Interviewer: How does the starting design, a nanobody, sit on its target, a four helix bundle protein from Lactobacillales?

The target sequence is: MPIYPSKRNWLGSYRSAFNDFKPRLANIRLRIDDLAHQVNINKENPSYRCEPLREILGNHKMTLTKSLNYFEALSRNATEEVKITEEYRECLEFIRGIQLYLERVGLLSRIVNQMIESK

The starting nanobody is: EVQLVESGGRLVRTGGSLRLSCAASGYIFELYNMGWFRQAPGKEREVVAAISGSGRYTWYADSVKGRFTISRDNAKNTVYLQMNSLKPEDTAVYYCARLPFREFSGITASDVKYWGQGTQVTVSS

Here is the predicted structure of the unmutated complex.
């Protein structure tokens, strides 16, 4: 019979992680949005230097992956008492948001690689 | 410039089906989440469905879940809304939108910068 954290301990872990990751993820969102815009307007510009974007996107991917792994593990360790809480619902929405950020980083990375290779 | 052009809206009977299309241009289509909104007379414009850039993730308003399907074809720069089991309350102008980069739940019309012109769907009794 598996042992899961109490509702109080789960909520404490969730709030600690959310407060730690939320501002970092918000900054990544803004940077990804700006990078997507710059790639959009420069996709046909042979002078646009896209090589530095590989490392930047890789760093965002790493942070997003660590965050996703943590919150997914947290959601798996939730008892039925936790699952009826607003915090659990918020956690699931946060996981979906991180997944969307990771998809966009992957799409941007592929486009950046194509732009580099076409030069 | 970003351009979104909806098509496919028409009069259909209750229980019928209809497929809307939205042709996109002026940007790298696959980089952006897309959505469908609708606005009935005298009501606020509301999100109906959303789809991620790759098409992997979708979201639906509760009022249409199980009846509507959003999809996209990135080779054709087109997003679709398949509407089944239509009801009179689905009557509205349907708008294609390029969505901001954020979670799908909680998206409102005020979050959207880029709209199509809309296509009228009318569901008769």
């Amino acid at each position: 019979m598996p042992i899961y954290p109490s509702k109080r301990n789960w909520l404490g872990s969730y709030r600690s992680a959310f407060n730690d990751f939320k501002p970092r993820l918000a900054n990544i969102r803004l940077r990804i949005d700006d990078l997507a815009h710059q790639v959009n307007i420069n996709k046909e510009n042979p002078s646009y230097r896209c090589e530095p974007l590989r490392e930047i996107l890789g760093n965002h991917k790493m942070t997003l992956t660590k965050s996703l792994n943590y919150f997914e593990a947290l959601s798996r360790n939730a008892t039925e008492e936790v699952k009826i809480t607003e915090e659990y619902r918020e956690c699931l929405e946060f996981i979906r948001g991180i997944q969307l950020y990771l998809e966009r980083v992957g799409l941007l990375s592929r486009i950046v690689n194509q732009m580099i290779e076409s030069k | 410039e970003v351009q979104l052009v909806e098509s496919g809206g028409r009069l259909v009977r209750t229980g019928g089906s209809l497929r809307l299309s939205c042709a996109a241009s002026g940007y790298i289509f696959e980089l952006y989440n897309m959505g469908w909104f609708r606005q009935a007379p005298g009501k606020e414009r509301e999100v109906v469905a959303a789809i991620s850039g790759s098409g992997r993730y979708t979201w639906y308003a509760d009022s249409v879940k199980g009846r509507f399907t959003i999809s996209r074809d990135n080779a054709k720069n087109t997003v679709y809304l398949q509407m089944n089991s239509l009801k009179p309350e689905d009557t509205a102008v349907y708008y294609c939108a390029r969505l901001p980069f954020r979670e799908f739940s909680g998206i409102t019309a005020s979050d959207v910068k880029y709209w199509g012109q809309g296509t009228q769907v009318t569901v008769s009794s």

Designer: Its three binding loops lie against the target's helices. CDR1 reaches target Asn40, Arg104 and Ile111, CDR2 hydrogen-bonds to target Glu103, and CDR3 sets phenylalanines against target Leu100. Numbering is sequential along each chain, with no antibody scheme. Every structure and binding verdict here is computed, not measured.

Interviewer: On the binder, does valine in place of Tyr32, with lysine in place of Ser105, weaken or strengthen the grip?

Designer: It is predicted to weaken it greatly. Tyr32 in CDR1 hydrogen-bonds to target Asn40 and rests against target Arg104, while Ser105 in CDR3 only grazes the surface. The candidate has no reliable placement. Losing the tyrosine is the likelier cause, though the edits come together.

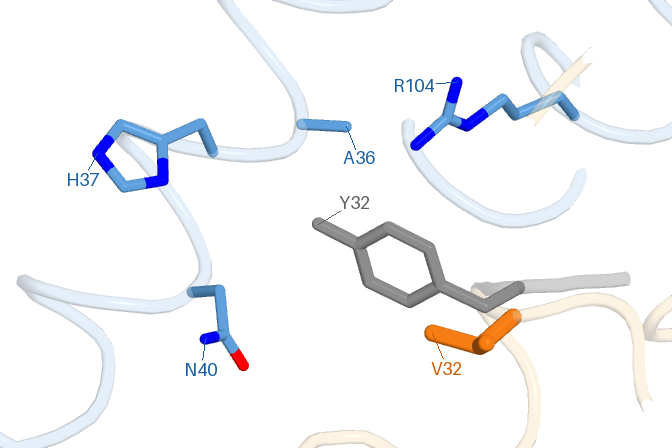
Valine in place of binder Tyr32 near target Asn40 and Arg104, with the old side chain gray, the new one orange and target residues blue. Here and below, any dashes link polar atoms that lie close in one sampled model; some don't hold up in repeat predictions, and the text doesn't count them.

Interviewer: Would a candidate with valine in place of Ile28, glutamine in place of Tyr32 and leucine in place of Ser52 outcompete the starting design?

Designer: No, it is expected to lose badly. Binder Ile28 and Tyr32 both meet target Asn40, and Ser52 in CDR2 hydrogen-bonds to target Glu103. With two loops altered and no dependable pose, no single edit takes the blame.

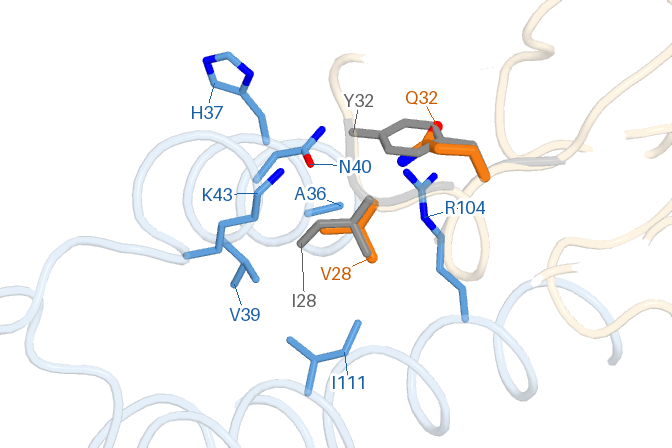
Valine in place of binder Ile28 and glutamine in place of Tyr32, overlaid on the earlier pose near target Val39, Asn40 and Lys43.

Interviewer: What is the expected affinity change for phenylalanine in place of Tyr27, glutamine in place of Ile28 and phenylalanine in place of Tyr32?

Designer: A large predicted decrease, with no settled pose. Binder Tyr27 is peripheral, but glutamine makes the hydrophobic position beside target Val39 polar, and Phe32 lacks a hydroxyl to offer target Asn40. Either change could matter.

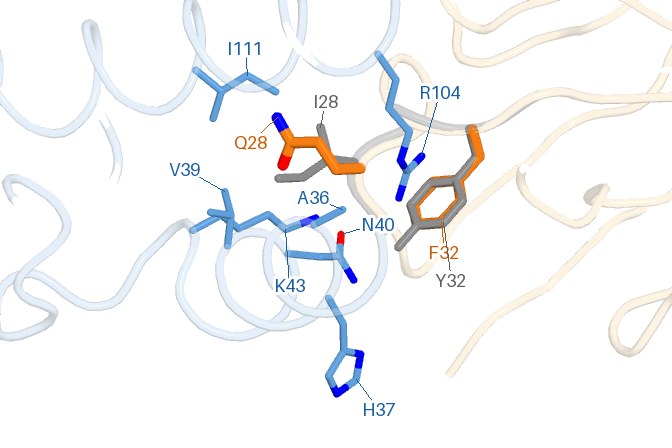
Glutamine in place of binder Ile28 and phenylalanine in place of Tyr32, near target Val39 and Asn40.

Interviewer: Are proline in place of Gly53, phenylalanine in place of Tyr57 and phenylalanine in place of Arg102 a help, a hindrance, or neither?

Designer: A major hindrance, as modelled. In CDR2, the Gly53 backbone bonds to target Glu103 and Tyr57 lies against target Leu100, while Arg102 in CDR3 hardly engages. The new contacts are uncertain, but proline has no backbone NH to donate, which makes it a suspect.

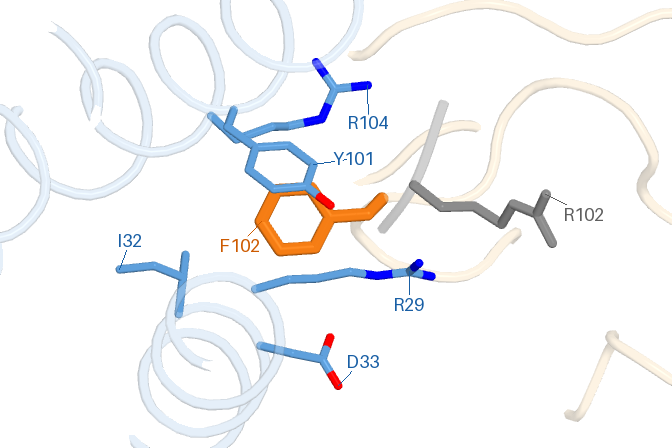
Phenylalanine in place of binder Arg102, near target Arg29 and Tyr101.

Interviewer: Could proline in place of Gly53, with histidine in place of Phe104, give a tighter hold?

Designer: No, the predicted hold is far looser, without a trustworthy pose. Proline may again disrupt the backbone bond to target Glu103, while histidine puts a more polar ring where CDR3 meets the hydrophobic target Leu100.

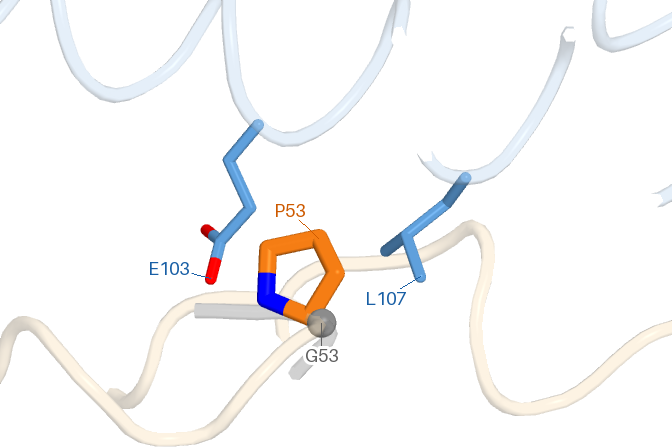
Proline in place of binder Gly53, near target Glu103 and Leu107.

Interviewer: Give a verdict on leucine in place of Gly53 alone: tighter, looser, or the same?

Designer: Much looser in the prediction, and no convincing placement emerges. Leucine keeps the backbone NH, so I infer that this turn also needs glycine's small size or flexibility to approach target Glu103. That would fit proline too.

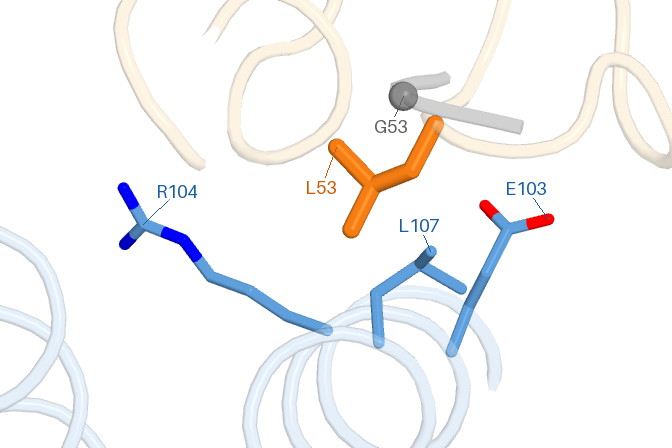
Leucine in place of binder Gly53, near target Glu103, Arg104 and Leu107.

Interviewer: Do asparagines in place of Ser52 and the binder's own Glu103 weaken or strengthen the grip?

Designer: They weaken the modelled grip. Binder Asn52 touches target Leu100 instead of bonding to target Glu103, and binder Gly53 and Ser54 lose their backbone bonds to that glutamate too. Position 103 in CDR3 stays marginal, so the disturbed CDR2 turn seems the better explanation.

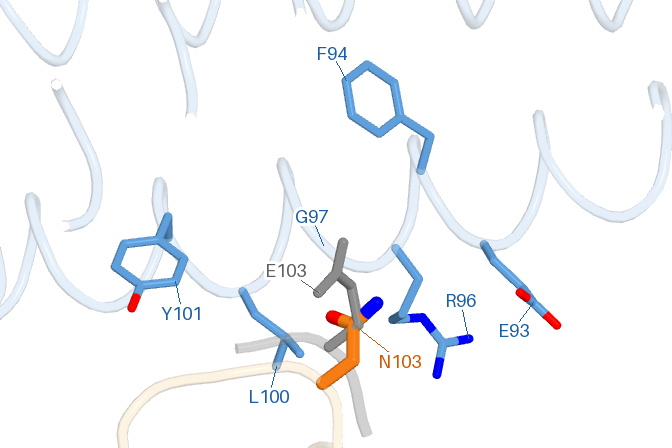
Asparagine in place of binder Glu103, near target Gly97, Leu100 and Tyr101.

Interviewer: Would a candidate with isoleucine in place of Glu30 outcompete the starting design?

Designer: Yes, it is predicted to, and it becomes the best design so far. This CDR1 position shifts its contact from target Ile111 to Leu107. Both are hydrophobic, so isoleucine plausibly suits the patch better than a charged glutamate.

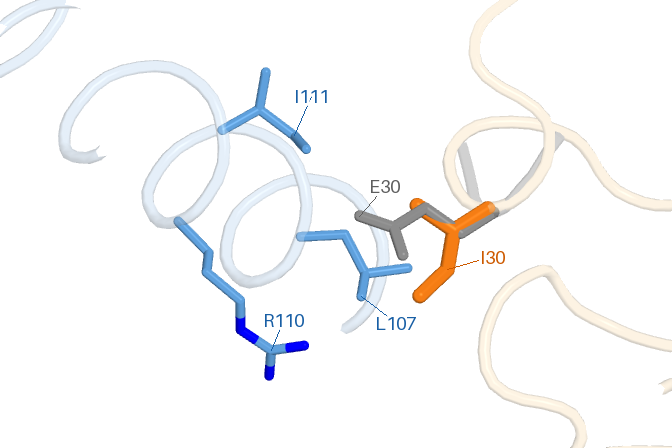
Isoleucine in place of binder Glu30, near target Leu107, Arg110 and Ile111.

Interviewer: With Ile30 kept, what affinity change is expected from threonines in place of Ser52 and Ser54, plus lysine in place of Arg98?

Designer: A steep computed decrease. Both serines hydrogen-bond to target Glu103, whereas Arg98 in CDR3 merely brushes target Asn40. Threonine keeps the hydroxyl, but its extra methyl may crowd the turn. Without a reliable pose, that remains a guess.

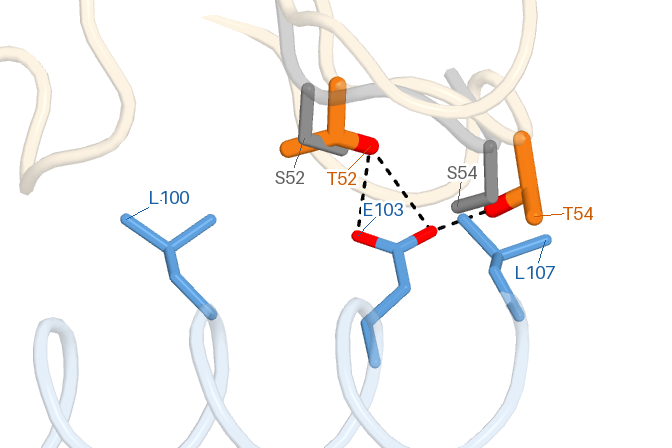
Threonines in place of binder Ser52 and Ser54, near target Leu100, Glu103 and Leu107.

Interviewer: What about phenylalanine in place of Asn33, phenylalanine in place of Tyr57 and tryptophan in place of Arg102: help, hindrance, or neither?

Designer: A predicted help, and all three are carried forward. In CDR1, Asn33 has no steady contact, but Phe33 reaches target Leu100, Tyr101 and Arg104. Phe57 keeps the tyrosine's contacts and adds target Arg96. Trp102, replacing a scarcely engaged arginine, rests on target Leu100 and makes backbone hydrogen bonds with target Arg29 and Tyr101.

Elsewhere, binder Tyr32 picks up bonds to target His37 and Asn40, while binder Phe101 loses its bond to target Arg29. Better aromatic cover around target Leu100 may explain the gain, but the credit belongs to the set.

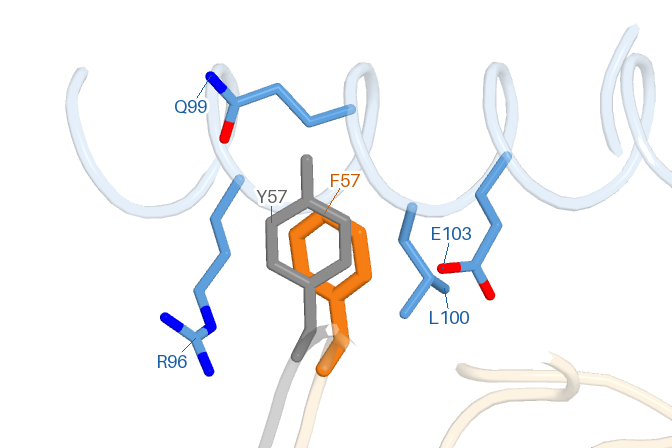
Phenylalanine in place of binder Tyr57, near target Arg96, Gln99, Leu100 and Glu103.

Interviewer: Could histidine in place of Tyr27 and leucine in place of Tyr32 tighten that design's hold?

Designer: No, the modelled hold is much looser. Binder His27 makes fuller contact with target Asn40, but Leu32 finds no steady partner, giving up the tyrosine's bonds to target His37 and Asn40. Backbone bonds from binder Gly53 to target Glu103 and binder Trp102 to target Arg29 also go, suggesting a disturbance beyond CDR1.

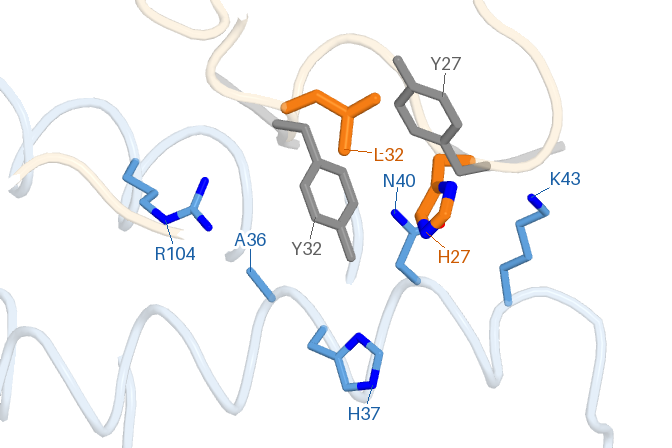
Histidine in place of binder Tyr27 and leucine in place of Tyr32, near target His37, Asn40 and Lys43.

Interviewer: Tighter, looser or the same with proline in place of Tyr27, glycine in place of Phe57 and leucine in place of Thr58?

Designer: Far looser, by prediction. Glycine removes the ring lying across target Gln99 and Leu100. Binder Thr58 has a backbone bond to target Arg96, and proline might reshape CDR1 from its edge. The candidate cannot be placed reliably, and these effects cannot be separated.

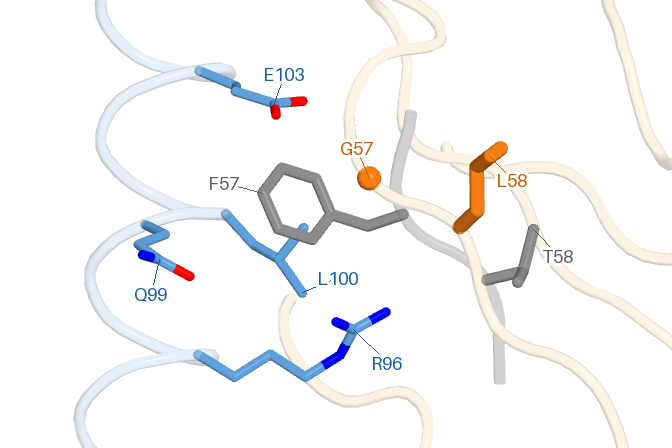
Glycine in place of binder Phe57 and leucine in place of Thr58, near target Arg96, Gln99 and Leu100.

Interviewer: Does leucine in place of Phe57, by itself, weaken or strengthen the grip?

Designer: It sharply weakens the computed grip and leaves the pose unresolved. Hydrophobicity alone seems insufficient: the target surface formed by Arg96, Gln99, Leu100 and Glu103 probably favors a broad, flat ring, which both phenylalanine and tyrosine supply.

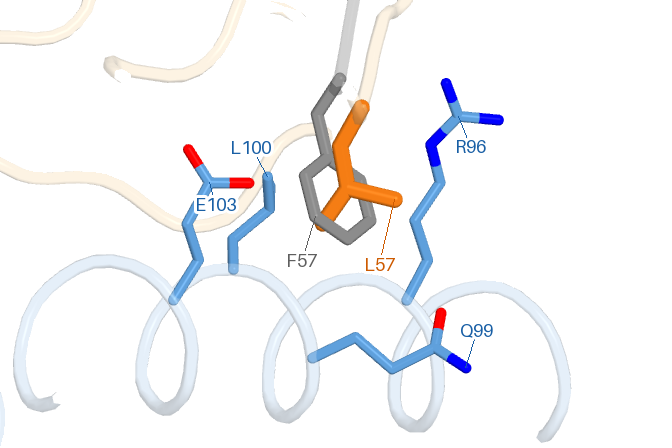
Leucine in place of binder Phe57, near target Arg96, Gln99, Leu100 and Glu103.

Interviewer: Would a candidate with glycines in place of binder Ser54 and Glu103 outcompete the best design so far?

Designer: Yes, it is expected to, and both edits stay. Gly54 gives up the serine's side-chain bond to target Glu103 but keeps the backbone bond, and binder Arg56 adds its own. Binder position 103 only skims target Arg29 either way, yet its neighbors Trp102 and Phe104 gain contact with target Tyr101 and Ala26, respectively. Glycine may let either loop settle better, though neither edit is isolated.

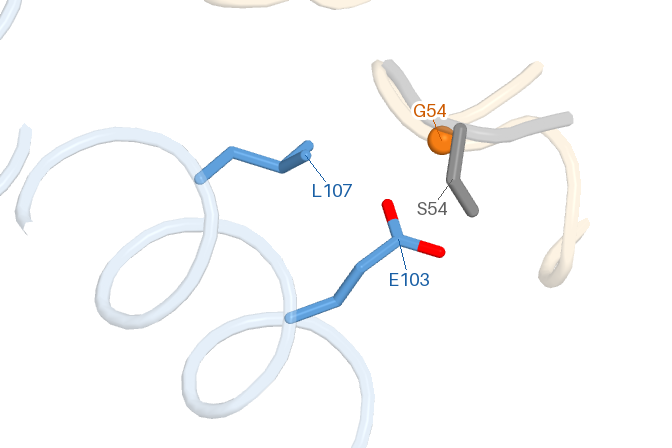
Glycine in place of binder Ser54, near target Glu103 and Leu107.

Interviewer: From there, what is the expected affinity change for asparagine in place of Tyr27 and aspartate in place of Tyr32?

Designer: A large decrease is predicted. Binder position 27 stays at the fringe. Asp32 still bonds to target Asn40 but no longer to His37, and binder Pro100 loses its backbone bond to target Arg104. A short polar side chain apparently cannot match tyrosine's reach.

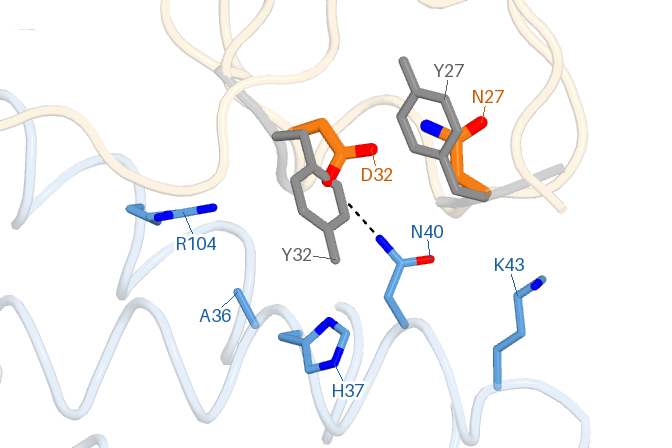
Asparagine in place of binder Tyr27 and aspartate in place of Tyr32, near target His37, Asn40 and Lys43.

Interviewer: Is phenylalanine in place of Trp102 a help, a hindrance, or neither?

Designer: A hindrance to predicted binding. The smaller ring only grazes target Tyr101, losing contact with target Leu100 and the backbone bonds with target Arg29 and Tyr101. Binder Gly53 also loses its bond to target Glu103. Tryptophan's bulk may hold CDR3 where its bonds can form.

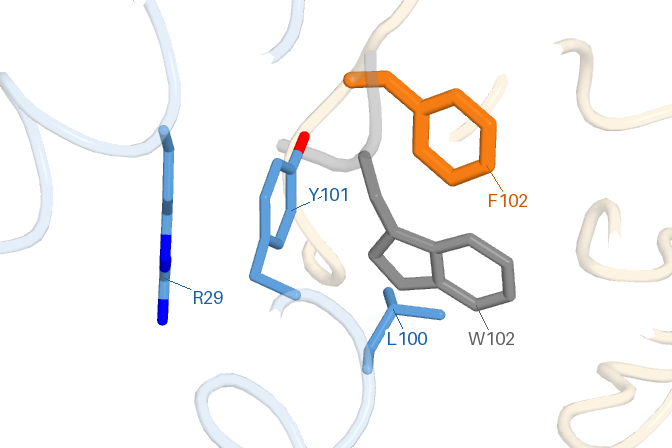
Phenylalanine in place of binder Trp102, near target Arg29, Leu100 and Tyr101.

Interviewer: Could tyrosine in place of Phe57 and arginine in place of Trp102, restoring both starting residues, give a tighter hold?

Designer: No, a looser hold is expected. Tyr57 keeps the phenylalanine's contacts and adds target Arg96, but Arg102 has no stable contact, and binder Tyr32 loses its bond to target His37. Removing tryptophan is the likelier cause, consistent with the single edit there.

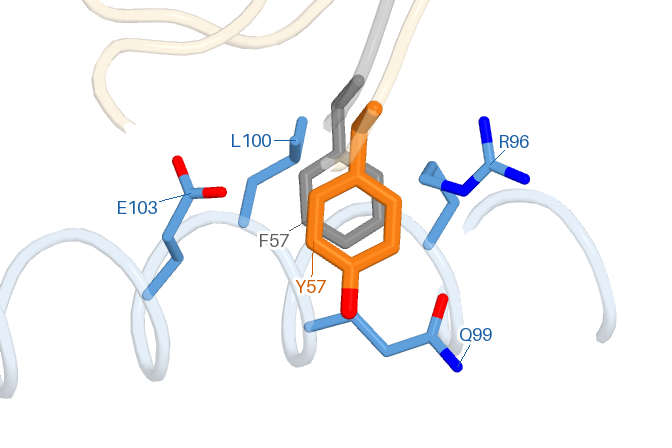
Tyrosine in place of binder Phe57, near target Arg96, Gln99, Leu100 and Glu103.

Interviewer: Which design comes out best overall?

Designer: The one carrying Ile30, Phe33, Gly54, Phe57, Trp102 and Gly103. It is predicted to bind far better than the start, and its interface is modelled with confidence.

Its sequence is: EVQLVESGGRLVRTGGSLRLSCAASGYIFILYFMGWFRQAPGKEREVVAAISGGGRFTWYADSVKGRFTISRDNAKNTVYLQMNSLKPEDTAVYYCARLPFWGFSGITASDVKYWGQGTQVTVSS

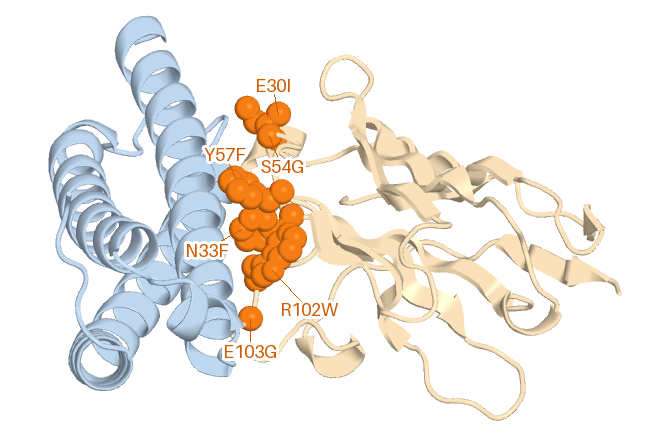
The whole final complex, with the target pale blue, the binder pale orange and side chains that differ from the start as orange spheres.

Interviewer: What does this target want from a binder?

Designer: In CDR1, the predictions favor hydrophobic side chains at 28, 30 and 31 around target Ile111, and tyrosine at 32 to reach target His37 and Asn40. Every candidate replacing that tyrosine fares far worse, though each carries other edits too.

In CDR2, they favor a compact turn of Ser52, Gly53 and Gly54, offering a hydroxyl and backbone hydrogen bonds to target Glu103, followed by an aromatic ring at 57. Around target Leu100 and Tyr101, they favor the binder's Trp102 and Phe33, with binder Gly103 and Phe104 alongside near target Arg29. Support for Phe33 and the new glycines comes only from combined edits.

They argue against crowding the CDR2 turn, removing the ring at 57, or trading Trp102 for phenylalanine or arginine.